# Substitutions in a minibinder against a DUF2577 domain-containing protein

Target, a DUF2577 domain-containing protein from Clostridia: MSSSLGEVIKKMAVGANDANAPTSVLFGTVTSVEPLEITVEQKLKLTKEFLVLTKNVKDYTVDVTMDWSTEKTSLNANHNHTADVNSNISVSSDISPNDNNQKITNNVTGEIGVSVKQKDINLTHKHSINGTKSITVHNALKINDNVILIQQQGGNNFVVLDKF

Starting minibinder: DPDEERKRVLMELAGELLRELAKMREEMPEKVKSPEARRELEEYLNKAEQAVDDMRAYIARGNYRMLSLALQVFVYYVRKFFRLFRRAQ

In silico complex, binder last:
């Protein structure tokens, strides 16, 4: 004989009862993200009404303290210089007269070479990363993620503990 | 075999749940005229029926812990159904 719906529910609950069952650990797979749906034991579908998400399965922001430097790098700097050059030239010649007292013409020619050098410029450097920085950890659930759930006894809530 | 008898009794009860949902599905449009409310009520019935299908699969496997969880999902959607059904009349 069929009973009213409430009586059938009570009979089903008694027949399914495991009165001393502790907190359950369950395994599920994300089968939808919007709306969120996790399939437990390959069939039972839990929507967000039944789910409590931990930080391990959400995007979250955390402050981190860092103390390191980047690898060495260098600047590329094109530039020009001007230079003023001063130089002195000394010329001597030695002419000895003879007995005839004739006019002597002395032509002297020469060349001056000039070199200008610049010192090396060192443009290598590092950058420091110090102090507290804020980062975002992208842990939100995606389709086909495998999750561990814990059922909270006495309620309809399943805690989504972590991915694995 | 006591376990096979338990499965048989539970499977018969799952059939009774489906019959009760069929009665609810037939009565609902007679009493609720709002198209928005009808759509929501129909969705709750669909989810309750899926939960019974899950129960039947777990009964067949002898997984009574998961049967109990699927029943909780069923009860949740039946309660949502009746709450809206009362308000929408």
């Amino acid at each position: 004989m069929s009973s009213s719906l409430g009586e059938v529910i009570k009979k089903m609950a008694v027949g399914a009862n495991d009165a001393n069952a502790p907190t359950s650990v369950l395994f599920g797979t994300v089968t939808s993200v919007e709306p969120l749906e996790i399939t437990v034991e390959q069939k039972l579908k839990l929507t967000k009404e039944f789910l409590v998400l931990t930080k391990n399965v959400k995007d979250y922001t955390v402050d981190v303290t860092m103390d390191w430097s980047t690898e060495k790098t260098s600047l590329n700097a094109n530039h020009n210089h001007t230079a003023d050059v001063n130089s002195n030239i000394s010329v001597s010649s030695d002419i000895s007269p003879n007995d005839n007292n004739q006019k002597i013409t002395n032509n002297v020619t020469g060349e001056i070479g000039v070199s200008v050098k610049q010192k090396d410029i060192n443009l290598t450097h590092k950058h420091s990363i110090n102090g507290t920085k804020s980062i975002t950890v992208h842990n939100a659930l995606k389709i086909n993620d495998n999750v561990i759930l814990i059922q909270q006894q006495g309620g309809n809530n399943f805690v989504v503990l972590d991915k694995f | 075999d006591p376990d096979e008898e338990r499965k048989r009794v539970l499977m018969e009860l799952a059939g009774e749940l489906l019959r009760e949902l069929a009665k609810m599905r037939e009565e609902m449009p007679e009493k609720v005229k709002s198209p928005e409310a009808r759509r929501e009520l129909e969705e709750y019935l669909n989810k309750a029926e899926q939960a019974v299908d899950d129960m039947r699969a777990y009964i067949a496997r002898g997984n009574y812990r998961m049967l109990s969880l699927a029943l909780q999902v069923f009860v949740y959607y039946v309660r949502k159904f009746f709450r809206l059904f009362r308000r929408a009349q």

All structures and binding outcomes here are predicted by computation, and none has been measured.

## 1. E16->Q

E16->Q, in the binder's first helix, is predicted to be neutral, and the starting design remains the parent. Glutamine lies against target V8 just as glutamate does, although binder V73 loses contact with target L44. The two side chains have the same length, which suggests that reach matters more than charge for this contact.

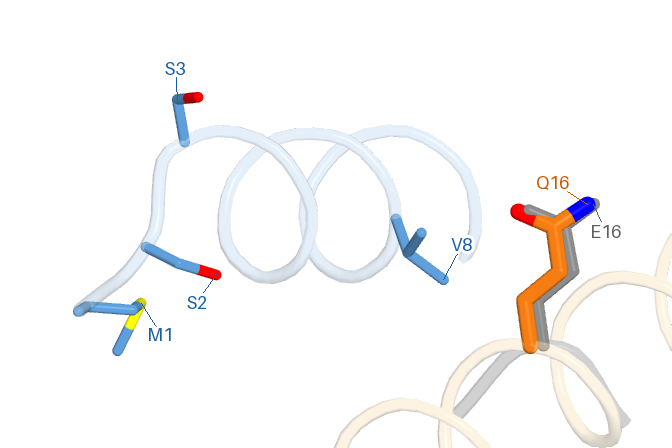
E16->Q near target M1, S2, S3 and V8, with the old side chain in gray, the new one in orange and target residues in blue. In every panel, a dashed line is a polar contact in that particular model; the text counts only contacts that most of the models share.

## 2. L13->I

With L13->I in helix 1, the design ranks level with the parent and is set aside. Leucine touches target V8, K11 and M12, while isoleucine, branched closer to the backbone, misses V8. Elsewhere, binder E16 gains a salt bridge to target K11 and binder M24 meets target L5. These gains may offset the loss of binder R65's hydrogen bond to target S24 and binder V73's contact with target L44.

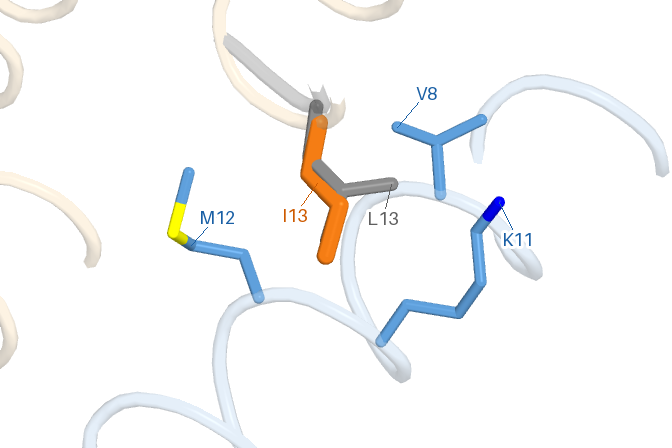
L13->I beside target V8, K11 and M12.

## 3. L67->M, A70->Q and F82->R

The helix 3 combination of L67->M, A70->Q and F82->R is expected to be a weaker binder and is dropped. In the parent, L67 rests on target M12 and A16, A70 grazes target L44, and F82 covers target L5. The new complex cannot be modelled with confidence, so its contacts offer no explanation. A larger, polar glutamine or a charged arginine could be unwelcome beside a target leucine, but no substitution can be singled out.

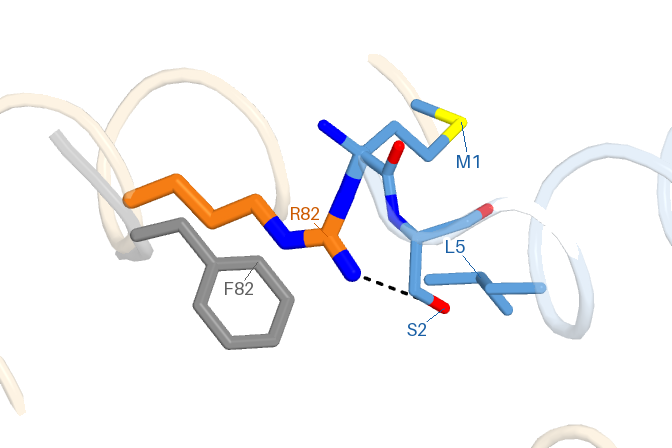
F82->R with target M1, S2 and L5.

## 4. R65->K and L67->K

R65->K and L67->K, both in helix 3, leave predicted binding about the same, so the parent stays. Binder K65 touches target S24 without arginine's hydrogen bond. Binder K67 gives up target A16 but still lies against M12 and bonds to its backbone, while binder R6 loses its bond to target G15. Lysine's long hydrocarbon stem may stand in for part of the leucine.

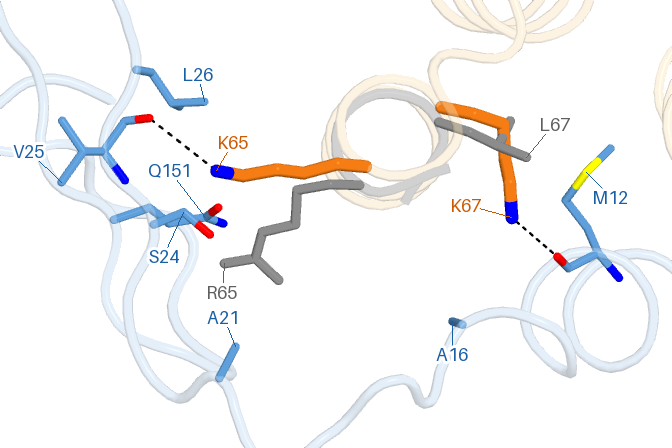
L67->K and R65->K among target M12, A16, S24, V25 and L26.

## 5. Y58->F

Y58->F in helix 2 is predicted to be beneficial, and this design becomes the parent. Tyrosine hydrogen-bonds to the backbone of target V40 and L44 and sits against E41 and L44. Phenylalanine forfeits those bonds, keeps the packing and adds target K43. Binder R61 also gains a bond to the backbone of target E41, while binder V73 leaves target L44.

Burying a hydroxyl costs its interactions with water, and the tyrosine's bonds may not repay that cost. A plain ring may also settle more freely into this patch.

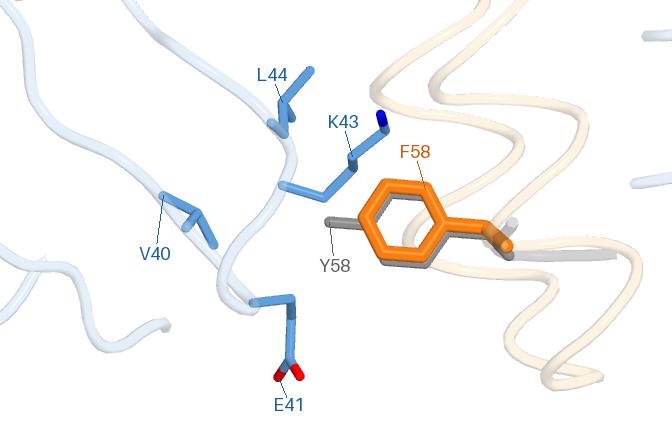
Y58->F against target V40, E41, K43 and L44.

## 6. Y64->F

The design with Y64->F in helix 3 scores on a par with the new parent and is not kept. Either ring only brushes target A16, so the hydroxyl appears to contribute little to the interface.

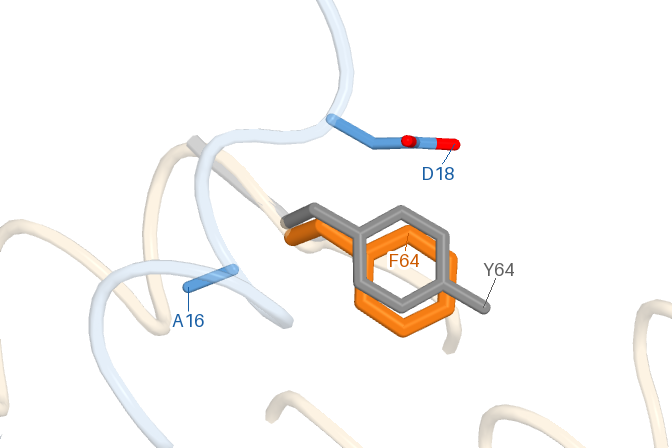
Y64->F near target A16 and D18.

## 7. S68->T and Q72->N

Together, S68->T and Q72->N in helix 3 are predicted to be neutral, leaving the parent in place. Threonine, like serine, scarcely reaches target A16. Glutamine skims target Q151, G155 and N156, and the shorter asparagine skims only G155 and N156. Binder Y64 settles onto target A16, but these marginal contacts seem to count for little.

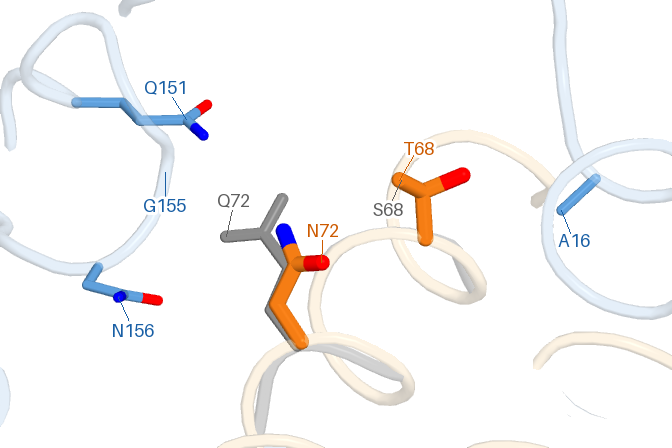
Q72->N and S68->T with target A16, Q151, G155 and N156.

## 8. F82->M

F82->M, late in helix 3, makes no appreciable difference to predicted binding and is not carried forward. In this parent the ring contacts target M1 and L5, whereas methionine retains only M1. An aromatic ring seems dispensable here, at least when the replacement is also hydrophobic.

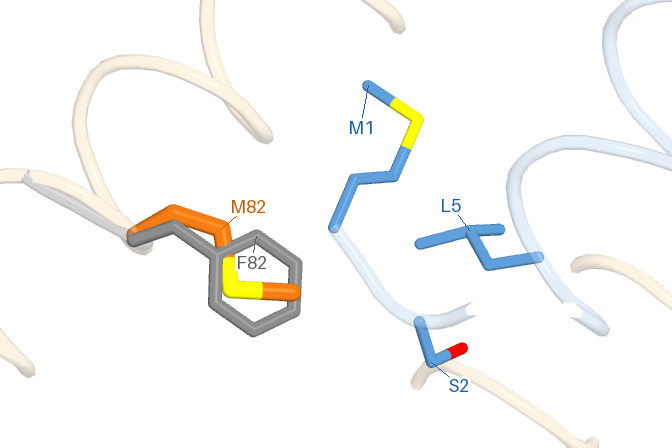
F82->M beside target M1, S2 and L5.

## 9. R6->H, M66->K and Y76->D

Predicted binding is far weaker with R6->H, M66->K and Y76->D, and the parent is retained. In the parent's first helix, R6 bonds to the backbone of target G15. In its third, M66 nestles among target V40, E41 and L44, and Y76 lies on target E49 and F50.

The new design has no reliable placement on the target, so any explanation is tentative. Lysine would bring charge into a largely nonpolar contact, aspartate could repel target E49, and histidine may be too short to replace arginine. Their separate effects are unknown.

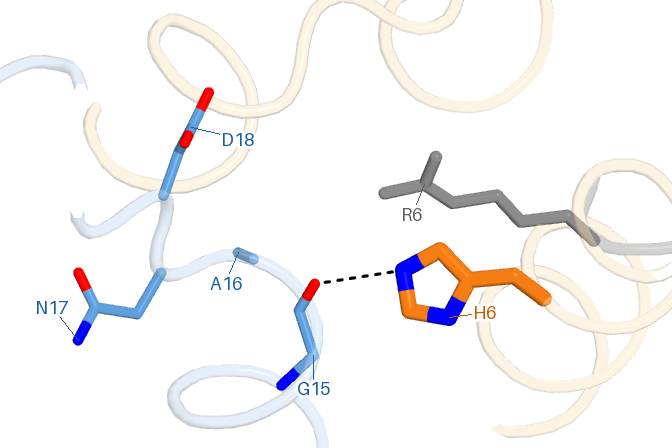
R6->H near target G15, A16, N17 and D18.

## 10. L71->H and R83->A

The design carrying L71->H and R83->A in helix 3 scores above the parent and replaces it. Leucine contacts target M12 and A13. Histidine instead lies against I9 and M12 and hydrogen-bonds to the I9 backbone. Meanwhile, binder F74 loses target L5 and binder V75 loses target I9.

Histidine's ability to pack and make a directional bond is a plausible source of the gain. Neither residue at binder position 83 holds a steady target contact, but alanine could help by favoring the helix, so the credit belongs to the pair.

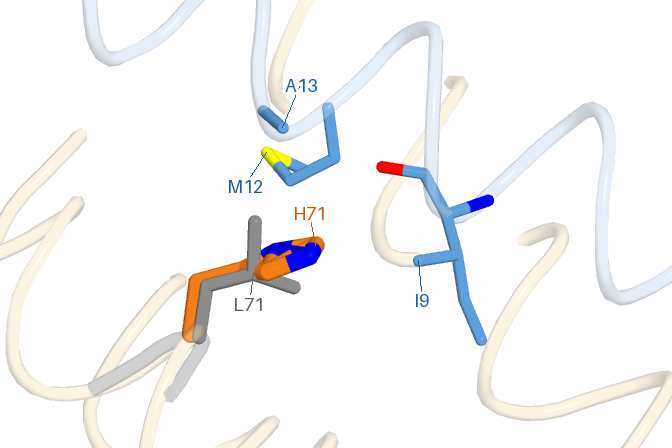
L71->H against target I9, M12 and A13.

## 11. S68->T

On its own, S68->T is predicted to be neutral and is not adopted. Threonine turns serine's glancing contact with target A16 into a backbone hydrogen bond, while binder L13 slips off target V8. The new bond may do little more than replace one with water.

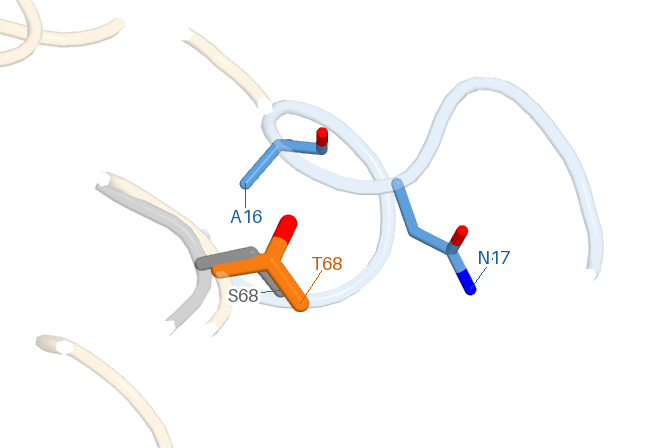
S68->T beside target A16 and N17.

## 12. L69->I

With L69->I in helix 3, the design is expected to be a stronger binder and becomes the parent. Isoleucine keeps leucine's contacts with target L26 and F158 and also reaches Q151, all on the target's strands. Binder Y77 gains a hydrogen bond to target E49, and binder L13 loses target V8. Since the two side chains are isomers of similar hydrophobicity, the benefit probably comes from shape, either directly or through a small shift of the helix.

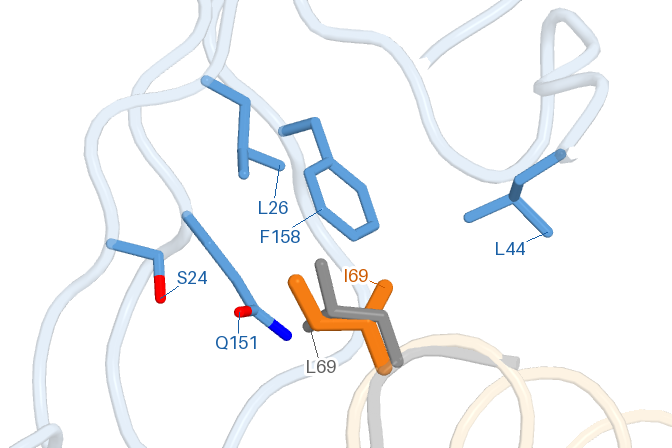
L69->I among target S24, L26, L44, Q151 and F158.

## 13. L10->D and Y76->L

Pairing L10->D in helix 1 with Y76->L in helix 3 is predicted to be deleterious, and neither is kept. Binder L10 covers target G15, whereas aspartate only grazes M12. Binder Y76 spans target E49, F50 and N156, whereas leucine reaches F50 alone. Binder L67 also loses target M12 and binder H71 stops packing against target I9, although binder Y77 gains a bond to target T47.

Thinner packing on both helices is a likely cause. Glycine leaves a flat spot on the target helix that should suit leucine better than a short, charged side chain, but either substitution could be responsible.

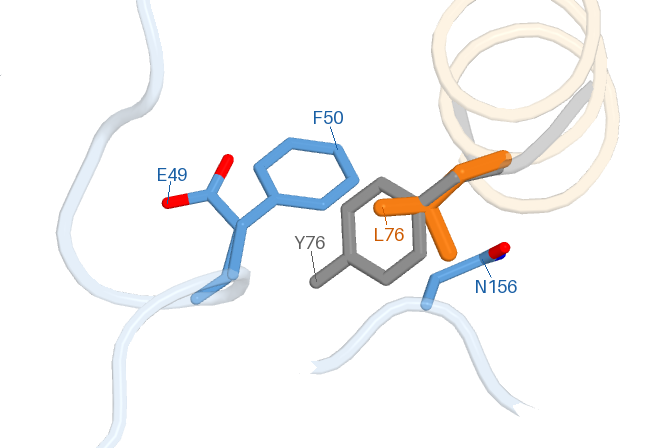
Y76->L with target E49, F50 and N156.

## 14. A57->T, L67->V and V73->I

With A57->T in helix 2 and L67->V and V73->I in helix 3, the design ranks higher, and all three pass into the new parent. Threonine keeps alanine's contact with target K43. Valine holds target A16 but lets go of M12. The larger isoleucine at position 73 touches target L44 as well as F50. Binder R6 gains a bond to the backbone of target N17, and binder M24 loses target L5.

Filling the space between target L44 and F50 is an attractive explanation, though no design tests it alone.

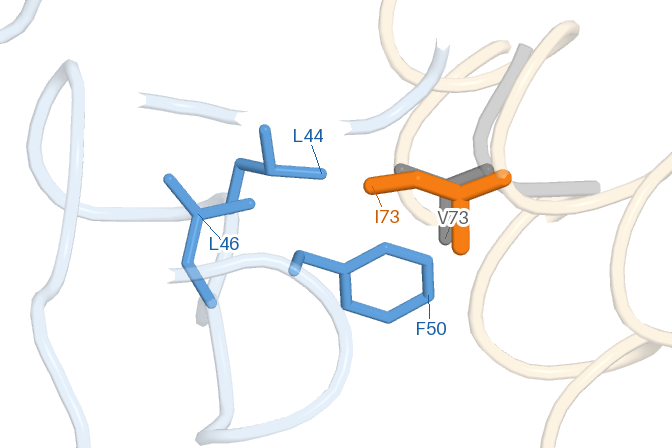
V73->I against target L44, L46 and F50.

## 15. E16->Q and Q72->N

Predicted binding is essentially unchanged by E16->Q and Q72->N, so the parent stands. Binder position 16 again keeps its contact with target V8. In this parent Q72 hydrogen-bonds to target Q151, while asparagine merely brushes N156. Binder I69 also loses target L26, and binder Y77 loses its bond to target E49. The contacts do not explain why these losses carry no evident cost.

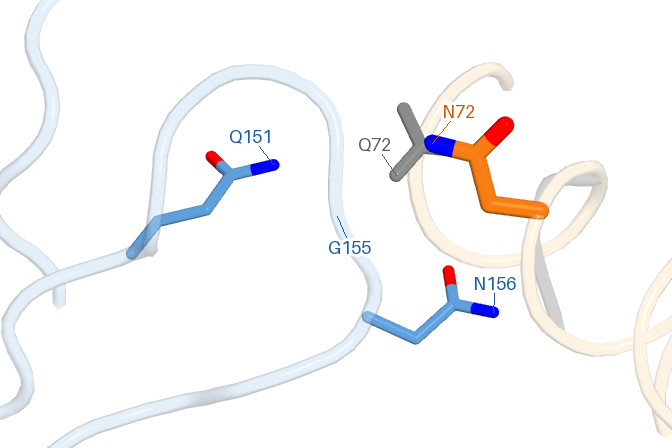
Q72->N near target Q151, G155 and N156.

## 16. Y64->F

On the current parent, Y64->F is predicted to be neutral and is left out. Both rings remain at the fringe of target A16, as in design 6. The same exchange is favorable at the closely packed binder position 58, which suggests that the effect of removing a hydroxyl depends on its surroundings.

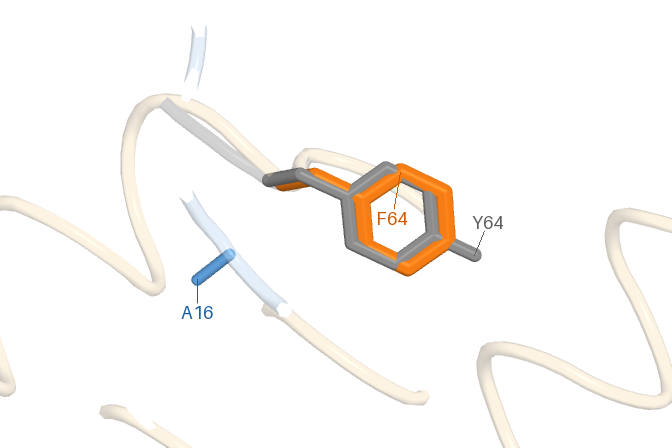
Y64->F beside target A16.

## 17. S68->T

The design with S68->T ranks alongside the parent, which is retained. Serine now rests against target A16, and threonine hydrogen-bonds to that residue's backbone. As in design 11, the added bond brings no clear predicted advantage.

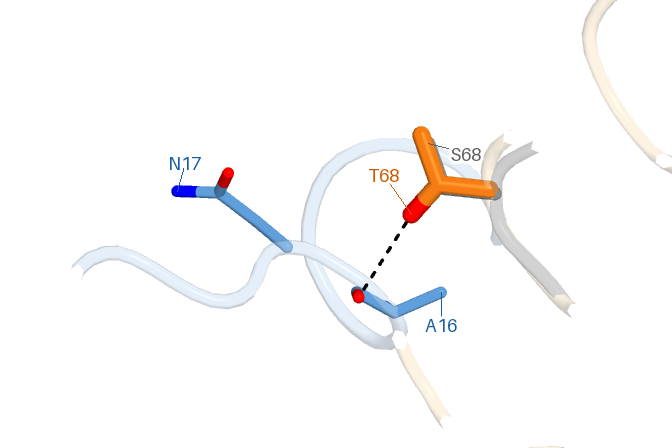
S68->T with target A16 and N17.

## The final design and what the target favors

Design 14 is the best overall, and its predicted binding is far stronger than that of the start. It carries A57->T, Y58->F, L67->V, L69->I, L71->H, V73->I and R83->A, and its interface is modelled with confidence.

Final sequence: DPDEERKRVLMELAGELLRELAKMREEMPEKVKSPEARRELEEYLNKAEQAVDDMRTFIARGNYRMVSIAHQIFVYYVRKFFALFRRAQ

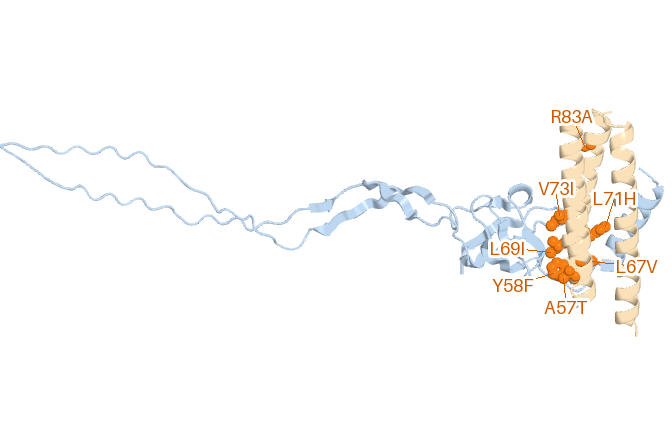
The whole final complex, with the target in pale blue, the binder in pale orange and side chains that differ from the start as orange spheres.

The predictions favor well-fitted nonpolar side chains over the target's strands and nearby residues. Binder F58 and M66 cover the region around target E41 and L44, binder I69 sits on target L26 and F158, and binder I73 bridges target L44 and F50. Phenylalanine at 58 and isoleucine at 69 have the clearest support, because each improves the prediction alone. Binder Y76 and Y77 add broad aromatic contact around target F50.

The target's N-terminal helix is met mainly by hydrophobic groups, including binder L10, L13, L17, V67, F74 and F82. Binder H71, favored together with A83, combines packing there with a bond to the backbone of target I9. Polar contacts complete the modelled interface: binder D53 and D54 pair with target K43, binder K47 pairs with target E49, and binder R6 and R61 bond to the target backbone.

The predictions disfavor combinations that put charge at binder packing positions 10, 66 or 82, or that remove the ring at 76, although none of these changes is isolated. Charge is not excluded everywhere, since lysine is tolerated at 67 alongside K65. Conservative substitutions at 13, 16, 64, 65, 68, 72 and 82 make little difference. Overall, the predictions favor refining the shape of side chains already in the main hydrophobic patch over adding hydrogen bonds at the margins.